The target is a virion structural protein, or possibly one domain of it, with this sequence: MADIIEWPTCLLTPQQVQANVVAFTRSGGMSLGGVEPVTRTDLGYWDISYTGVVMQNRYRDQWRVWQAIRRKLGGRSGLIAVRVPSSLSAPYVSGRFEPATDSLHSDDTPFDDDTPYEQGAISVVTVGVTPIGSTTITLRIVKAAADLVGVRFSYNHALYETGPATEIDGDEWTVSISPSVRELIPDGADLNFDRPTCLCHLADDRGMDVTQDAINKGTRTNVSFIEATDYWNSLV

We start from a helical minibinder of 75 residues: SHRQRELIMQLRQFIPMLFILAADVGTGEFDRDLERLRRRFERIVNDKDASDKEIVRQLMEAKRQGMDLLDRIMQ

Structure prediction before any mutation:
């Protein structure tokens, strides 16, 4: 497998991120001879849009990395891991995003006295093996808020969002997930709720084609991604 | 300090991405320069005795060298 980069959000920062699972259903009985449309096995895929990526002319690193990523991806053929926001929905124990730098100040903050640096860290592990195509998953809470509905997580750059719980047994939650499982998730897997990522292609071959404006001090642009379901299908 | 540790984390994520970009968009002409820079990065991150300030300084220099290399490859 080729080395996969993650979109460098510290350098090429979107002002807004939209991430939605798009249902891929056909209506009207297009099945012929028992052949289901491919969409039944790919019940949904992620559509991710980064809006307001600003590249300032005086910060040449931004433009250079943008062009290098564009060249690496080669239109829609290349793969990139794309981070989605977790700070508003992630099940931190405090119920809110806990960045080390935003809350540290003065003698009266307890943050420096807390034992783990990941005080807001999330630890949720799977219970049992979750096969490819599963639409539910059983999770055991090790360190998280006591509600795992409507949260996002990833495993090996496969991104999922939880829905309603179908069963709660103490600290073990069985929840629906969307989309269906892309890669087998082993028993006891540690899931990434803090910085979830989605393995994507560019949505358009020319999606990173940007004209540098010689008059303005910089360029504001958008870039759209679509989940690389072809990658996951190739592993089966 | 806290800000230095945050910067270290960002640089430790960013610099390997530069190496991957350089390898993928290049033609192999700069592979030796790239390998030297990878080794420098590994020495920096494995140095248990360096202060956070010194690690930041070295990682910033490695970042600059990585960006210069990528720039030459893209020309």

Every structure here, and every change in binding, comes from computation rather than experiment.

The binder meets the target with its first and third helices. From the first, Phe14, Met17, Ile20 and Leu21 cover a largely nonpolar patch that includes the target's Ile5, Pro8 and Leu11, in loops, and its helical Val65, Ala68 and Ile69. Val25 rests against the target's Arg71 and Lys72. From the third helix, Met67, Leu70 and Met74 lie along the target's helical stretch from Asp61 to Arg71. Three salt bridges join binder to target: Asp24 to Lys72, Lys63 to Asp61, and Asp71 to Arg64. Each mutant is compared with its parent, the best design so far.

What does one added hydroxyl do, as in F14Y? The binder's Phe14 packs against the target's Pro8, Leu11 and Val65. The mutation is predicted to be damaging. Tyrosine keeps Pro8 and Leu11 but trades Val65 for Leu104, while the binder's Asp68 gains a salt bridge to the target's Arg64. A polar tip probably suits this greasy site less well than a bare ring.

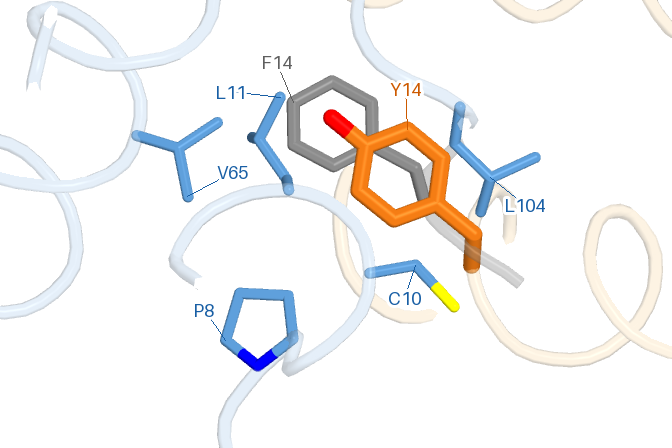
F14Y beside the target's Pro8, Leu11, Val65 and Leu104, with the old side chain gray, the new one orange and target residues blue. Dashes in these pictures mark polar contacts in a single prediction; the description keeps to bonds found in a majority of the models.

What happens when D24A trims the binder's Asp24, which lies against the target's Lys72 and pairs with its charge? The prediction is severely damaging, and the mutant has no reliable placement on the target. Alanine cannot form a salt bridge, which suggests that this charge pair helps hold the first helix in position.

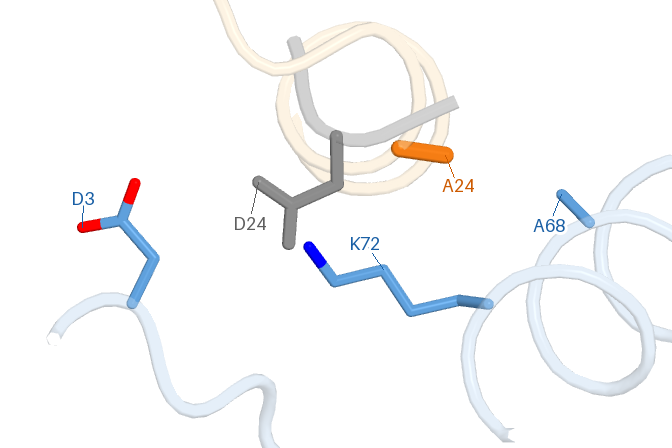
D24A with the target's Asp3, Ala68 and Lys72.

How about E6N, at a first-helix glutamate that has no lasting contact with the target? This is predicted to be advantageous, and the mutant becomes the parent. Asn6 makes no steady contact either. The only new feature is that the binder's Asp24 sits near the target's Asp3, an approach of like charges that should hardly help, so the contacts leave the gain unexplained.

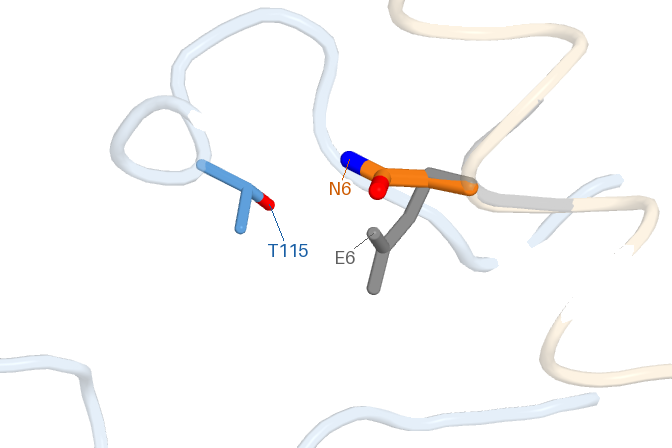
E6N near the target's Thr115, with the old binder laid onto the new pose.

What does L70Y do on the third helix, where the binder's Leu70 rests on the target's Arg64 and Ala68? It is predicted to be very damaging, leaving no trustworthy pose. Alanine's tiny side chain lets a partner come close to the target's helix, and a rigid, polar-tipped ring may be too bulky for so close a fit.

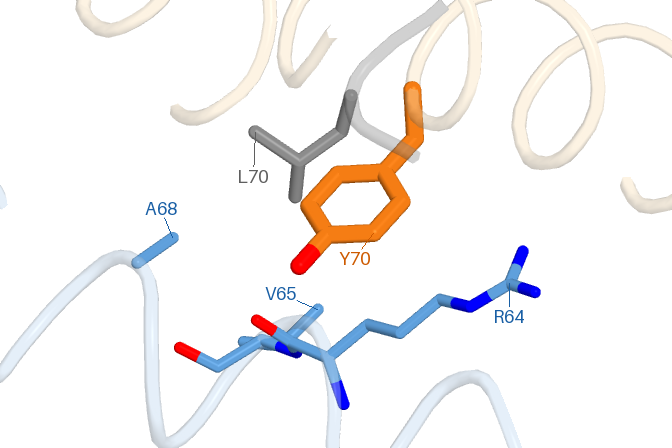
L70Y with the target's Arg64, Val65 and Ala68.

Suppose we reverse a charge with D24K: what follows? In this parent, the binder's Asp24 bridges to the target's Lys72 but also lies near its Asp3. The reversal is predicted to be strongly damaging. Lys24 still touches Lys72, without the bridge, and the binder shifts. Its Phe14 loses the target's Cys10 and its Val25 loses Lys72, though its Arg3 and Met9 find the target's Asp102 and Arg195. Taken with the alanine mutant, this suggests that pairing with Lys72 matters more than avoiding Asp3.

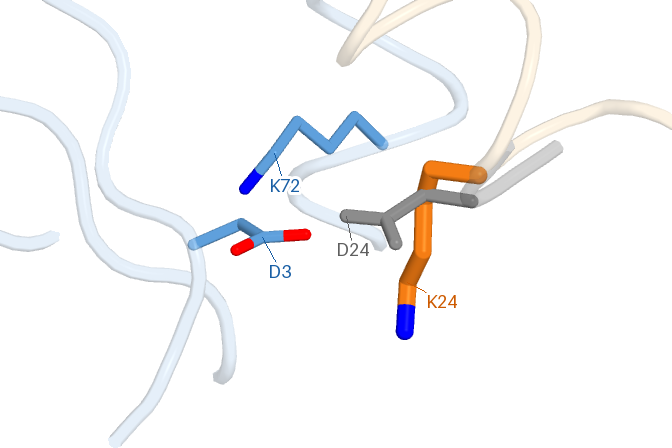
D24K with the target's Asp3 and Lys72.

What if K63R and D71S are made together? The binder's Lys63 bridges to the target's Asp61, and its Asp71 both packs on and bridges to Arg64. The pair is predicted to be damaging. Arg63 keeps the bridge to Asp61, while Ser71 touches Arg64 with a hydrogen bond in place of the charge pair. The binder's Val25 and Met67 also lose their packing on Lys72 and Arg64, respectively. The lost bridge may contribute, but this mutant cannot separate the two mutations.

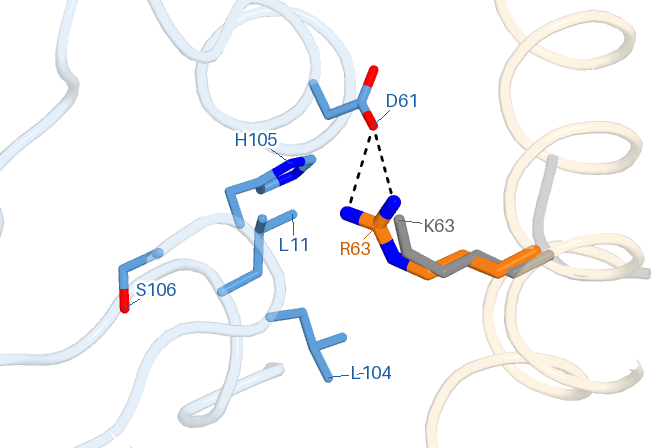
K63R in the double mutant, with the target's Leu11, Asp61, Leu104, His105 and Ser106.

And K63R alone, changing just the lysine that pairs with the target's Asp61? Here the predicted effect is severely damaging, and no dependable pose emerges. Arginine preserves the charge, so its longer reach and broad, flat end may be the difficulty. Why it does less harm alongside D71S is not evident from the contacts.

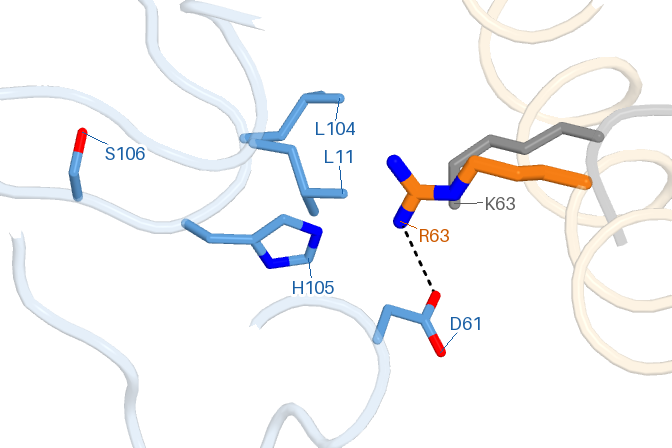
K63R alone, with the target's Leu11, Asp61, Leu104, His105 and Ser106.

How does F14P fare, given that the binder's Phe14 now lies against the target's Pro8, Cys10 and Leu11? It is predicted to be highly damaging, and where the mutant would sit is uncertain. Proline removes the aromatic surface and lacks the backbone NH that a helix needs for hydrogen bonding, so both the packing and the first helix itself probably suffer.

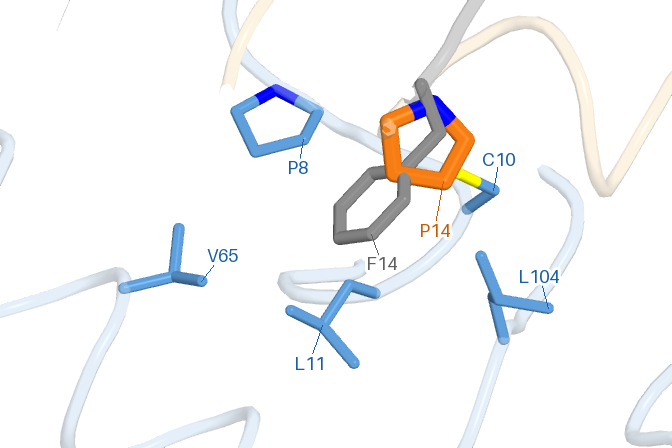
F14P with the target's Pro8, Cys10, Leu11, Val65 and Leu104, the mutant laid onto the earlier design's pose.

What about L7E, which puts an acid in place of a first-helix leucine with no regular target contact? The prediction calls it damaging. Glu7 finds no steady partner, yet the pose moves and the binder's Phe14 loses the target's Cys10. The effect seems indirect, perhaps because leucine supports the binder's own packing.

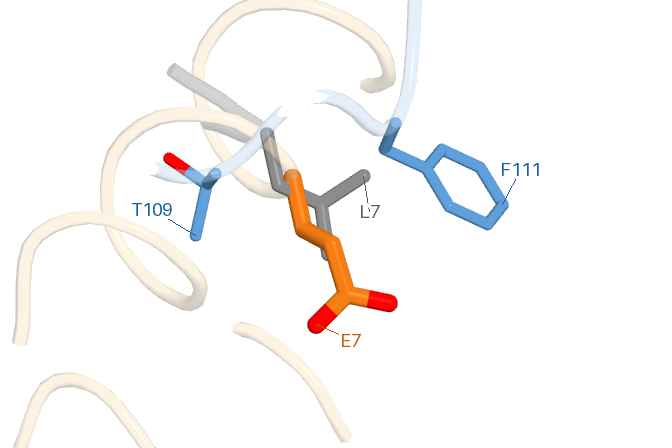
L7E with the target's Thr109 and Phe111.

What comes of combining N46G, on the binder's second helix, with Q65E, on its third? Neither original residue holds a contact with the target. Together the mutations are predicted to be advantageous, and both pass into the new parent. The pose shifts, but Gly46 and Glu65 make no steady contacts either. The interface offers no explanation, and neither mutation can be credited alone.

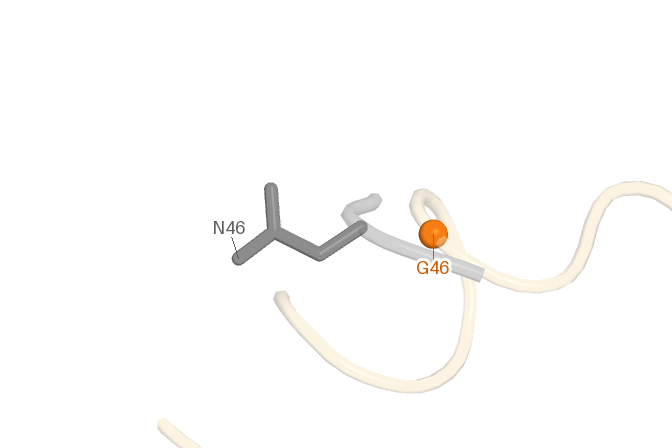
N46G, with no target residue close enough to be drawn.

What happens with Q10L, where the binder's Gln10 only grazes the target's Cys10 and Ala100? Leucine is predicted to be very damaging. It does pack against the target's Cys10 and Leu104, but the binder moves, and its Phe14 loses both Cys10 and Val65. The new nonpolar contact seems to come at the expense of a better arrangement one helical turn away.

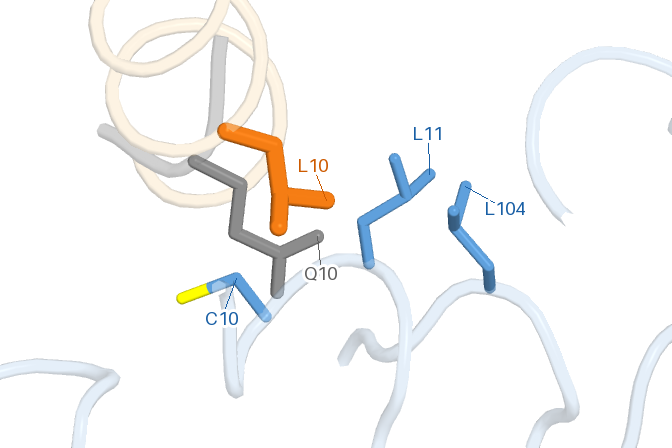
Q10L with the target's Cys10, Leu11 and Leu104, the old binder laid onto the new pose.

How does the binder respond to R3H together with M60F? Its Arg3 brushes the target's Asp107, and its Met60, on the third helix, has no stable target contact. This combination is predicted to be damaging. His3 just reaches the target's Asp102, and Phe60 gains no steady partner. Losing a positive charge near acidic residues could matter, as could a ring disturbing the binder's fold, but the contacts settle neither possibility.

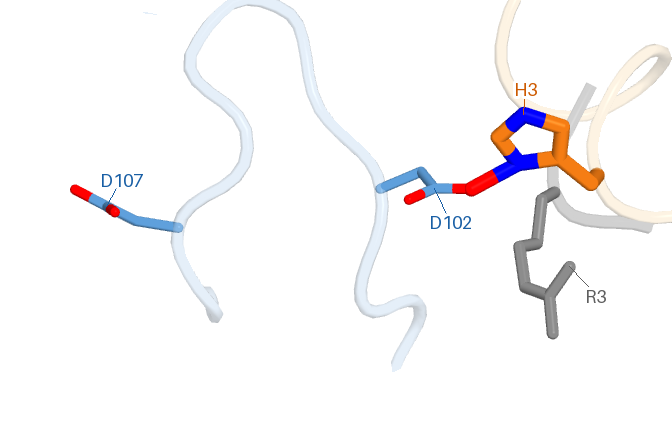
R3H with the target's Asp102 and Asp107.

And Q4R, at a glutamine near the start of the first helix that makes no sustained contact with the target? The prediction is advantageous, so this mutant takes over as parent. Arg4 has no steady contact itself, but the pose shifts. The binder's Arg5 now packs on the target's Asp114, and its Met9 on Cys10 and Asp113. In exchange, Phe14 gives up the target's Pro8 and Cys10, and Met17 gives up Pro8. Extra positive charge may draw this end of the helix toward the acidic loop.

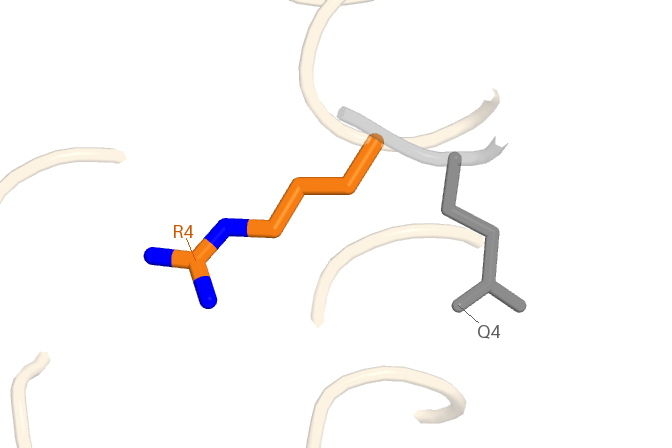
Q4R, with the old binder laid onto the new pose and no target residue close enough to be drawn.

What does K63R do in this parent, where the binder's Lys63 both packs against the target's Asp61 and bridges to it? It is predicted to be severely damaging. Arg63 retains the bridge and adds a hydrogen bond to the backbone of the target's Leu104, but the binder adopts a different pose. All three mutants carrying Arg63 fall below their parents, which suggests that side-chain shape matters here as well as charge.

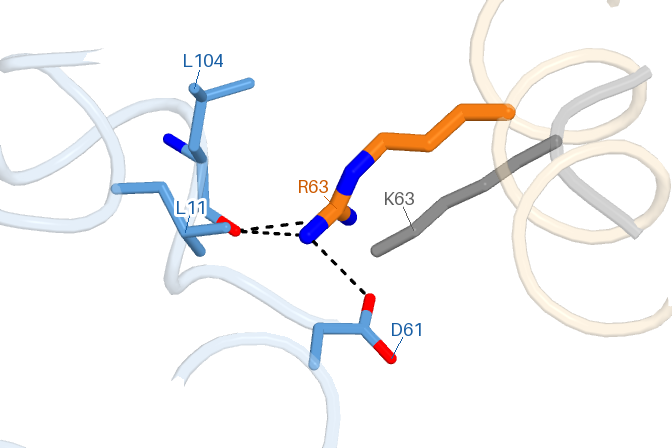
K63R with the target's Leu11, Asp61 and Leu104.

What of L70M, now that the binder's Leu70 touches the target's Arg64, Val65 and Ala68? Methionine is predicted to be tolerated, with essentially no change, and the parent stays. Met70 covers the same three residues, although the binder's Arg5 loses the target's Asp114 and its Phe14 loses Val65. A flexible nonpolar chain can apparently fit where tyrosine's ring does not.

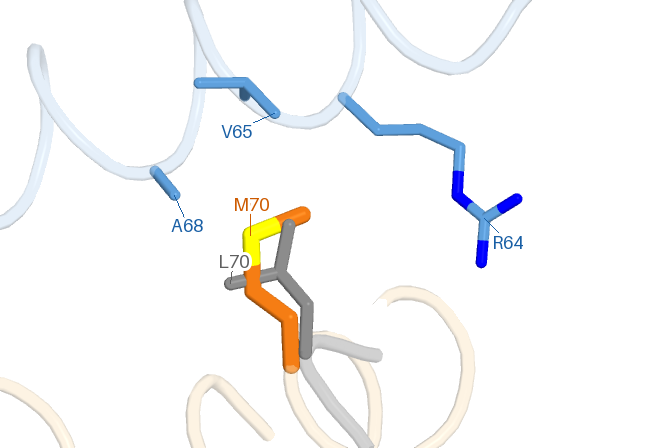
L70M with the target's Arg64, Val65 and Ala68.

The best design overall carries Q4R, E6N, N46G and Q65E. It is predicted to bind far better than the start, and its interface is modelled with confidence. Its sequence is: SHRRRNLIMQLRQFIPMLFILAADVGTGEFDRDLERLRRRFERIVGDKDASDKEIVRQLMEAKREGMDLLDRIMQ

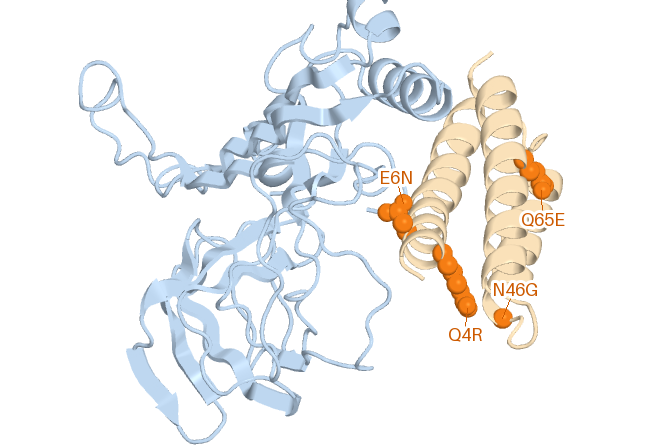
The whole final complex, with the target pale blue, the binder pale orange and the side chains that differ from the start as orange spheres.

So what does this target want from a binder? The predictions favor a nonpolar center: phenylalanine at binder position 14 against the target's Leu11 and Val65, and leucine or methionine at 70 against Arg64, Val65 and Ala68. The binder's Met17, Ile20, Leu21, Met67 and Met74 extend that surface, though no mutant tests them. Around it, the predictions favor an acid at binder position 24 for the target's Lys72 and lysine at 63 for its Asp61. The binder's Asp71 also keeps its bridge to Arg64, but its separate worth is unknown.

On the loop side of the final model, the binder's Gln10 packs on the target's Cys10 and Leu11, its Gln13 hydrogen-bonds to Thr9 and the Cys10 backbone, and its Arg5 and Met9 meet the acidic loop at Asp113 and Asp114. The predictions disfavor tyrosine at 14 or 70, proline at 14, alanine or lysine at 24, arginine at 63, leucine at 10 and glutamate at 7. Every computed gain comes from positions with no steady target contact, so the pattern favored here is to preserve the central packing and charge pairs while exploring the residues outside them.